Target, a bacterial carbonic anhydrase: MSHICDAIVVCCIDFRFQKFIRDWTDKNLAGKTFDLVGYAGSTKDLDTILKQIDISVRLHRITRVVLIHHEECGAYGSESTPDRHRNDLFKAKSSILSLNPHLTVDLYYLTLSGEFISVSNP

Starting binder, a nanobody (VHH): QVQLVESGGGLVQAGGSLRLSCAASGFTSSIFLMAWFRRAPGKEREFVAAIKWSEGTTFYTDSVKGRFTISRDHAKNTVSLQMNSLRPEDTAVYYCATRLEDSNKLYWGQGTRVTVSA

Co-folded model of the target and the binder:
């Protein structure tokens, strides 16, 4: 019927984290609808991710973006450090808001133990 | 080419009010969003308010909620910002911005200065 939803969730394809992410969305997006993007490295391929987000903004009229990077990401290899993930998340947030200032953009670093660490501006 | 012309800035005492206007012209596709940003001395430009053009849905940064009201006039392609209960912290250059339905960028006005004296 309507192609309108509340949010988009962007995460990596990594099989170890999908239950954690499902549990998180069941709790934090309860009663909400959302688009889901699983892509190796999450926002690491920023141009590709930005195109997906823009589809959700234009066609589904979302107001919230949730970006999830995770510990020991294979797409990052040896560069999968907390600092590298934090910097990439900030870069993605800045790029999203530069075109869509009305959006809320939430950033998370997901640990191997299943903890969602909120990444806030420095 | 897209043009945004702001007006209504000026000097006002704390507690006072101002109304900013921004007229849009020269666009070839529909307006998706109109927004106001501001840049205070020594700070980076920050989001203030936005309105989705078709639906009329409004968005505000926390520091202005309850004091500022964004509105639109479809006939004139104008967005307005009514600023009430102004504080010295609201002193900034205010910029109008728009996103068109089929565009990958924001278009920006030149800005209008608002000074709120104690």
């Amino acid at each position: 019927m309507s192609h309108i939803c509340d949010a988009i969730v962007v995460c990596c394809i990594d099989f170890r984290f999908q239950k954690f992410i499902r549990d998180w969305t069941d709790k934090n997006l309860a009663g909400k609808t959302f688009d889901l993007v699983g892509y190796a490295g999450s926002t690491k391929d920023l141009d590709t991710i930005l195109k997906q987000i823009d589809i959700s903004v234009r066609l589904h009229r979302i107001t919230r973006v949730v970006l999830i990077h995770h510990e020991e990401c294979g797409a990052y290899g040896s560069e999968s450090t907390p600092d590298r993930h934090r910097n990439d998340l900030f870069k993605a947030k800045s790029s999203i808001l530069s075109l869509n200032p009305h959006l809320t953009v939430d950033l998370y670093y997901l640990t191997l133990s299943g903890e969602f660490i909120s990444v806030s501006n420095p | 080419q897209v043009q945004l012309v702001e007006s209504g800035g000026g000097l006002v005492q704390a507690g006072g009010s101002l109304r900013l206007s921004c007229a849009a012209s020269g666009f070839t596709s529909s307006i998706f969003l109109m927004a106001w940003f501001r840049r205070a001395p020594g700070k980076e430009r920050e989001f203030v308010a936005a309105i989705k053009w078709s639906e009329g849905t409004t968005f505000y940064t926390d520091s202005v909620k309850g004091r500022f009201t964004i509105s639109r006039d479809h006939a004139k392609n104008t967005v307005s910002l009514q600023m009430n209960s102004l504080r010295p912290e609201d002193t900034a250059v205010y910029y109008c911005a728009t996103r068109l339905e089929d565009s990958n960028k924001l278009y920006w006005g030149q800005g209008t200065r608002v000074t709120v004296s104690a």

The site comprised target Asp54, Val57, Arg58, Ser98 and Leu99 in helices, and Arg61, Ile62, Thr63, Asn100, Pro101 and His102 in loops. Residues were numbered sequentially along each chain, without an antibody scheme. All structures and binding effects here were inferred by computation, not observed. Each variant was compared with the parent sequence, meaning the best design up to that point.

Variant 1 swapped binder arginine 99 to leucine in CDR3 and was predicted to be strongly deleterious. The arginine had formed a salt bridge with target Asp54, hydrogen-bonded to target Asn100 and rested against target Leu99, despite lying near the like charge of target Arg58. With leucine, the binder could not be placed reliably. A short hydrocarbon can supply neither polar interaction, which probably outweighed any relief from repulsion.

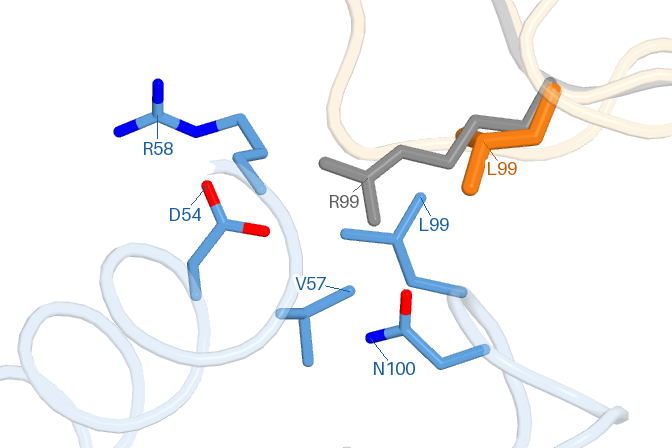
Binder arginine 99 (gray) to leucine (orange), overlaid on the parent pose, with target Asp54, Val57, Arg58, Leu99 and Asn100 in blue. These views use one predicted model apiece and draw its polar contacts as dashes; the text follows the consensus of the predictions, so the two can differ.

Variant 2 combined two CDR3 swaps, glutamate 101 to tryptophan and leucine 106 to isoleucine, and the pair was predicted to be highly deleterious. Binder Glu101 had been salt-bridged to target Arg61, while binder Leu106 lay against target Leu99 and Pro101. No dependable complex emerged. Either the bulky indole or the shifted branch point of isoleucine could have spoiled the fit.

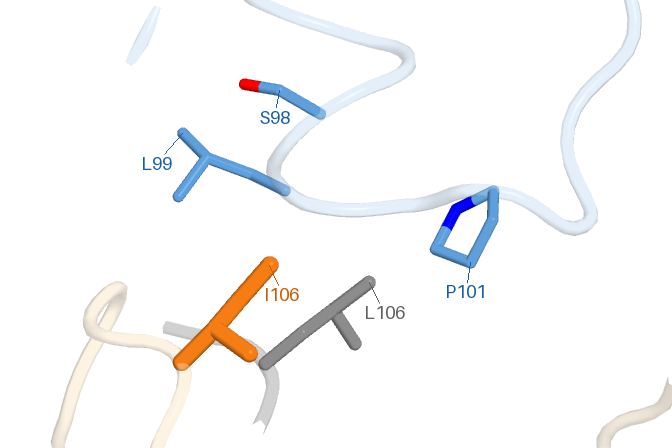
Binder leucine 106 to isoleucine, beside target Ser98, Leu99 and Pro101.

Variant 3 changed glutamate 55 to serine in CDR2 and arginine 99 to tryptophan in CDR3. A large deleterious effect was predicted. Binder Glu55 had only grazed target Arg61, whereas binder Arg99 had bonded to target Asp54 and Asn100. The new binding orientation was uncertain. Losing the arginine seemed the likelier cause, given variant 1, although neither swap was tested alone.

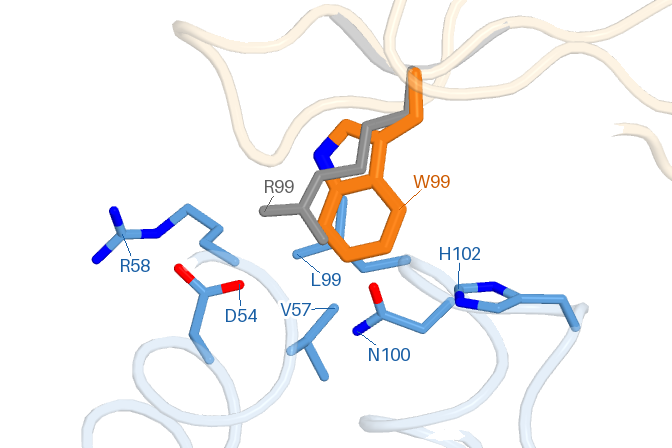
Binder arginine 99 to tryptophan, overlaid on the parent pose, with target Asp54, Val57, Arg58, Leu99, Asn100 and His102.

In variant 4, asparagine 104 to tryptophan in CDR3 was predicted to be severely deleterious. The asparagine had made only glancing contact with target Leu99, and the tryptophan version had no trustworthy placement. So slight a contact did not explain the loss, though a large ring might have disturbed the shape of the loop.

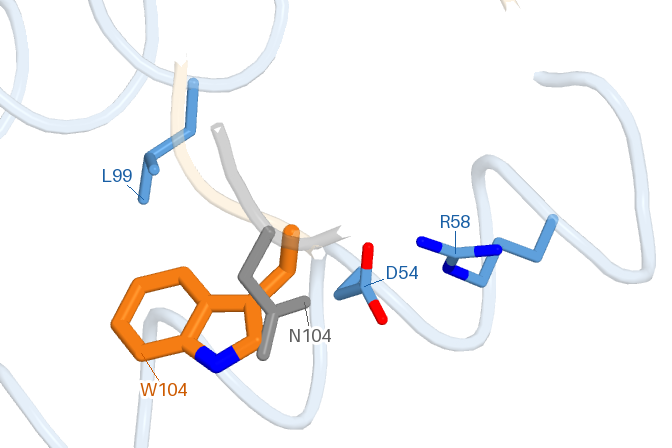
Binder asparagine 104 to tryptophan, with target Asp54, Arg58 and Leu99.

Variant 5 took leucine 33 to histidine in CDR1, a swap predicted to be strongly deleterious. The leucine had nestled against target Pro101 and His102, and without it the model found no convincing arrangement. A flexible aliphatic side chain probably suited these rings better than a flat, polar imidazole, which is costly to bury without hydrogen-bond partners.

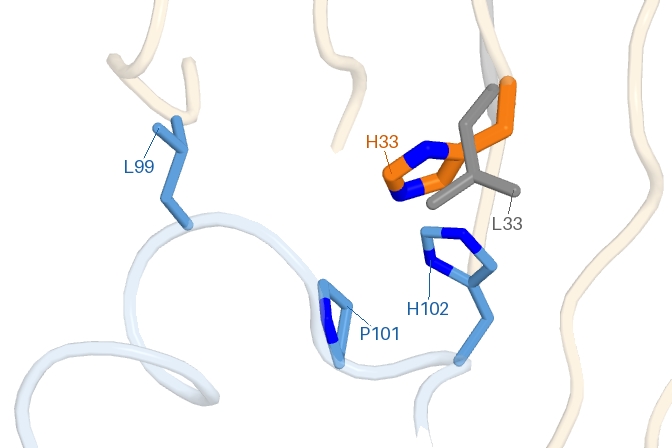
Binder leucine 33 to histidine, overlaid on the parent pose, with target Leu99, Pro101 and His102.

Variant 6, phenylalanine 32 to glutamine in CDR1, was predicted to be deleterious by a wide margin. The phenyl ring had leaned on target Val57 and Arg61, while the glutamine's contacts could not be established. Valine and the stem of arginine both offer hydrocarbon surface, which a polar amide presumably covered poorly.

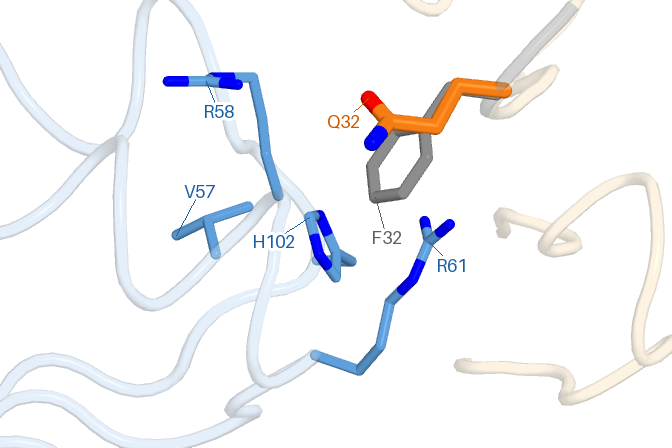
Binder phenylalanine 32 to glutamine, overlaid on the parent pose, with target Val57, Arg58, Arg61 and His102.

For variant 7, glutamate 101 to glutamine in CDR3, the prediction was highly deleterious. Glutamine kept roughly the shape of glutamate but lacked the charge that had paired with target Arg61, and the complex became poorly defined. Giving up the salt bridge with nothing to compensate was a plausible reason.

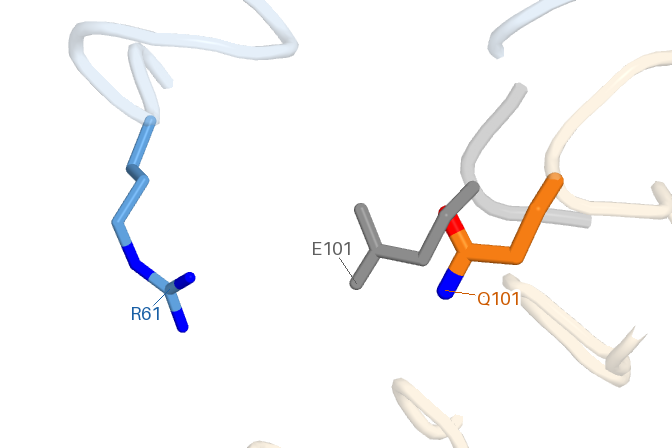
Binder glutamate 101 to glutamine, next to target Arg61.

Variant 8 swapped asparagine 104 to tyrosine in CDR3 and was predicted to be strongly deleterious. The parent's light touch on target Leu99 gave way to a complex too uncertain to interpret. Both aromatic replacements had now fared badly, suggesting that this position had little room or that the loop relied on a backbone shape favored by asparagine.

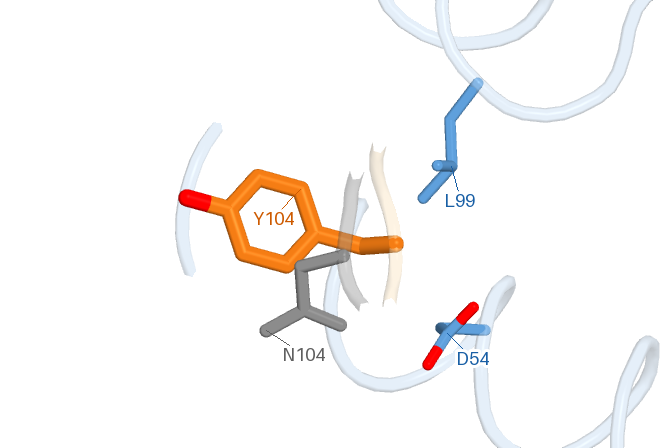
Binder asparagine 104 to tyrosine, overlaid on the parent pose, with target Asp54 and Leu99.

Variant 9 changed leucine 106 to lysine in CDR3, with a predicted effect that was severely deleterious. The leucine had covered target Leu99 and Pro101, and the lysine version could not be positioned with confidence. These nonpolar neighbors probably offered nothing to repay the cost of stripping water from a charged amine.

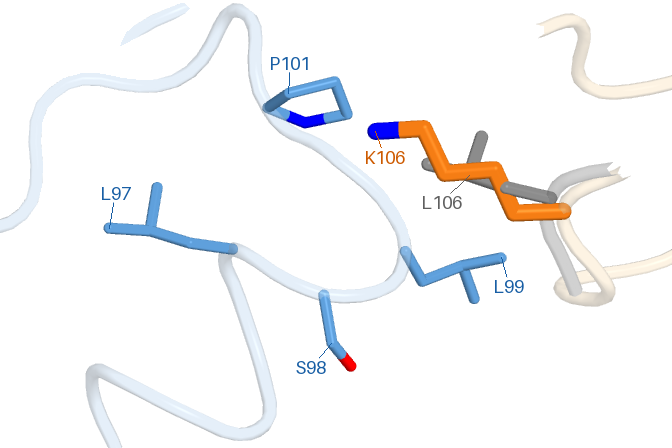
Binder leucine 106 to lysine, overlaid on the parent pose, with target Leu97, Ser98, Leu99 and Pro101.

In variant 10, phenylalanine 32 to tyrosine in CDR1 was predicted to be highly deleterious. Tyrosine retained the ring that had met target Val57 and Arg61, yet no reliable binding mode remained. The added hydroxyl may have lacked space or a partner. Together with the glutamine result, this pointed to a preference for a wholly nonpolar side chain.

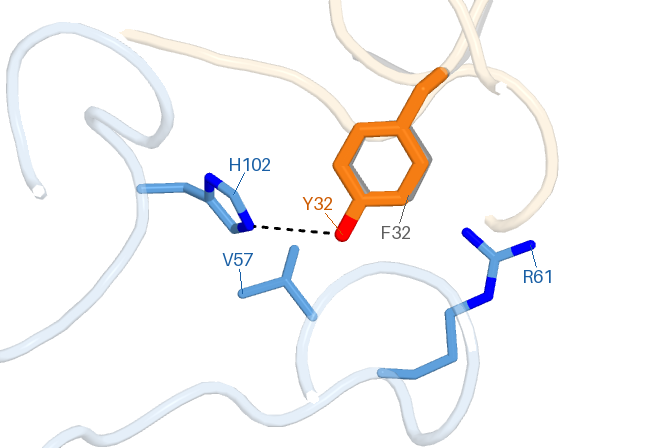
Binder phenylalanine 32 to tyrosine, with target Val57, Arg61 and His102.

Variant 11 paired glutamate 101 to methionine with lysine 105 to histidine, both in CDR3, and was predicted to be beneficial. The salt bridge to target Arg61 disappeared, and binder Met101 only skimmed target Arg58 and Arg61. Binder His105, like the lysine before it, scarcely reached target Leu99. Elsewhere, binder Arg99 gained packing against target Arg58.

The salt bridge was therefore dispensable in this combination. Removing a positive charge along with the negative one may have helped near the target's arginines, or the loop may have settled differently, but neither swap could be credited alone. Both entered the parent sequence.

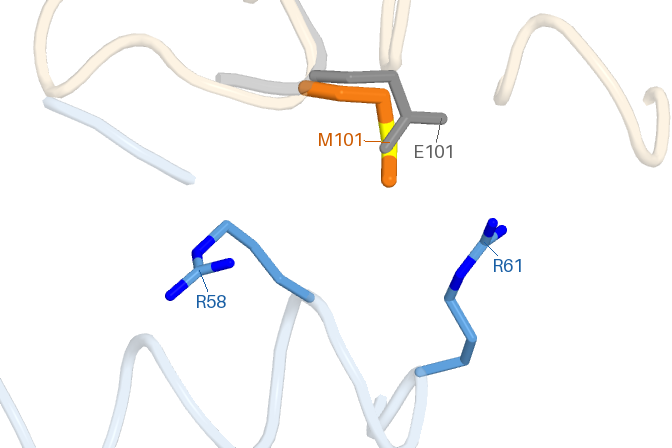
Binder glutamate 101 to methionine, with target Arg58 and Arg61.

Variant 12 took leucine 33 to serine in CDR1 and was predicted to be strongly deleterious against the updated parent. Leucine had still been in contact with target Pro101 and His102, and serine left the binder's placement unresolved. Small and polar, it probably could not cover that surface. As with histidine, the result argued for hydrophobic bulk here.

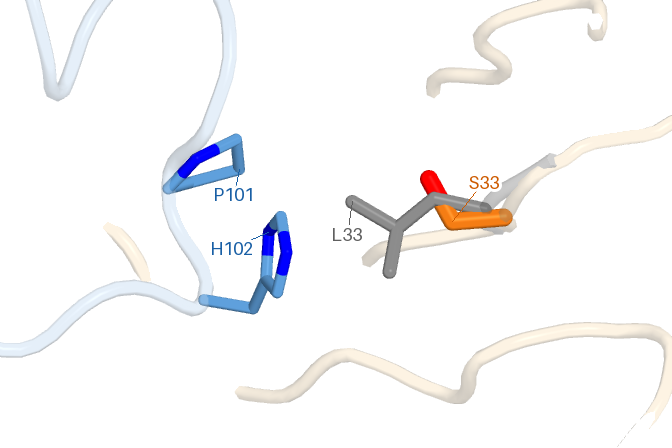
Binder leucine 33 to serine, overlaid on the parent pose, with target Pro101 and His102.

Variant 13 swapped leucine 106 to tyrosine in CDR3. This was predicted to be severely deleterious. In the current parent, the leucine sat against target Leu99, but no credible interface was obtained with tyrosine. The long, rigid phenol may have fitted badly, and the earlier changes at this position were also consistent with a need for leucine's shape and nonpolar character.

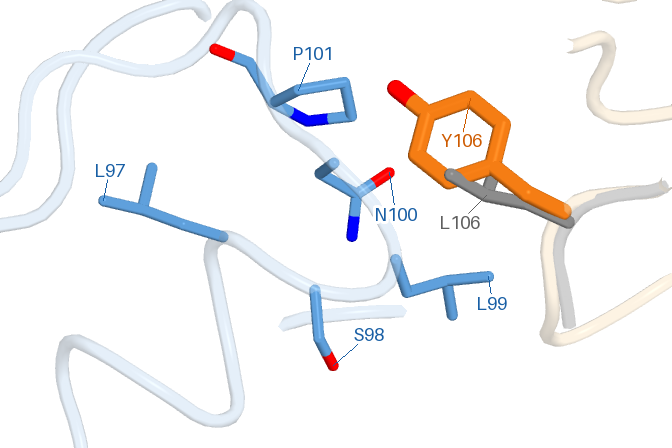
Binder leucine 106 to tyrosine, overlaid on the parent pose, with target Leu97, Ser98, Leu99, Asn100 and Pro101.

Variant 14, serine 103 to alanine in CDR3, was predicted to be beneficial. Both side chains merely brushed target Leu99, so the contacts did not account for the gain. Dropping the hydroxyl might have favored a suitable loop conformation. Binder Ala103 was carried forward.

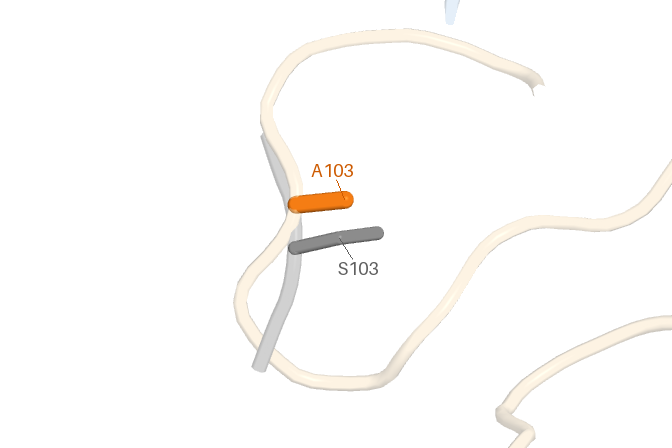
Binder serine 103 to alanine, with no target residue near enough to be drawn.

Variant 15 changed lysine 52 to arginine in CDR2, and the predicted effect was beneficial. The lysine had hydrogen-bonded to the backbone of target Arg61. The new arginine instead packed against that residue, bringing like charges close, and binder Ser54 gained a hydrogen bond to it. Arginines spread their charge over flat groups that can lie together, so the packing and the new bond may have outweighed repulsion. The swap joined the parent sequence.

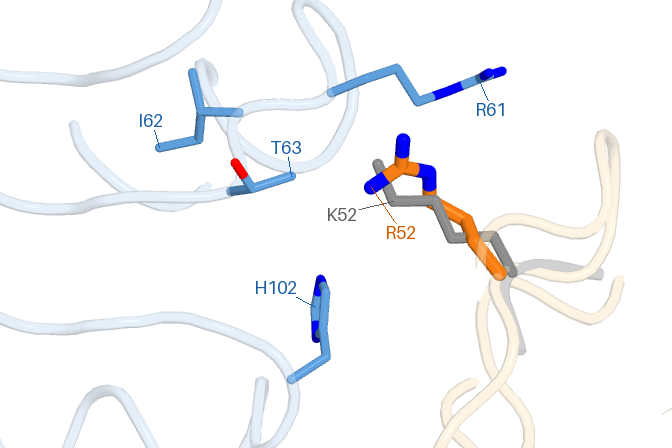
Binder lysine 52 to arginine, with target Arg61, Ile62, Thr63 and His102.

Variant 16 applied arginine 99 to leucine in CDR3 to this parent and was predicted to be deleterious. The leucine kept the packing against target Arg58 and Leu99 but lost the salt bridge to target Asp54 and the hydrogen bond to target Asn100. The backbones of binder Leu100, Met101 and Ala103 gained hydrogen bonds to target Arg58. However, binder Ser54 lost its bond to target Arg61, and binder Leu106 came away from target Leu99 and Pro101. The loop appeared to have rearranged at the expense of the wider interface, and the swap was not kept.

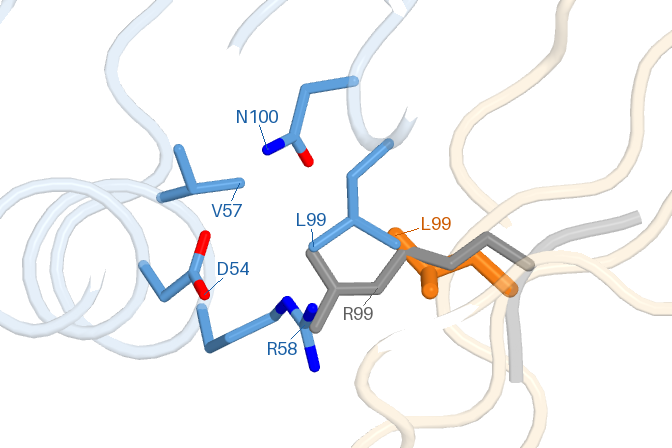
Binder arginine 99 to leucine, with target Asp54, Val57, Arg58, Leu99 and Asn100.

The best design overall was variant 15, which carried lysine 52 to arginine, glutamate 101 to methionine, serine 103 to alanine and lysine 105 to histidine. It was predicted to be far better than the starting binder, and its interface was modelled with confidence.

Final binder: QVQLVESGGGLVQAGGSLRLSCAASGFTSSIFLMAWFRRAPGKEREFVAAIRWSEGTTFYTDSVKGRFTISRDHAKNTVSLQMNSLRPEDTAVYYCATRLMDANHLYWGQGTRVTVSA

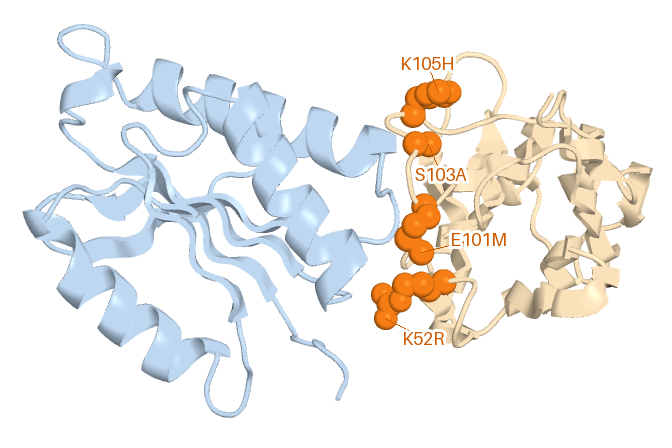
The whole final complex, with the target in pale blue, the binder in pale orange and the side chains that differ from the start as orange spheres.

Against this target, the predictions favored nonpolar cover around target Pro101, supplied by binder Leu33 and Leu106 and by the untested framework residues Phe37 and Phe47. Binder Phe32 covered target Val57, and binder Phe59, also untested, lay against target Thr63 and His102. Beside this patch, they favored arginine at binder position 99, long enough to pack against target Arg58 and Leu99 while bonding to target Asp54 and Asn100. Target Arg61 was best met from CDR2, through packing by Arg52, a hydrogen bond from Ser54 and a salt bridge from Glu55.

At the fringe of the interface, the predictions preferred a small alanine at binder position 103 and the combination of binder Met101 with His105. They disfavored polar groups at binder positions 32 and 33, lysine or tyrosine at 106, a hydrophobic replacement at 99, glutamine alone at 101, and aromatic bulk at 104, even though the asparagine there hardly met the target.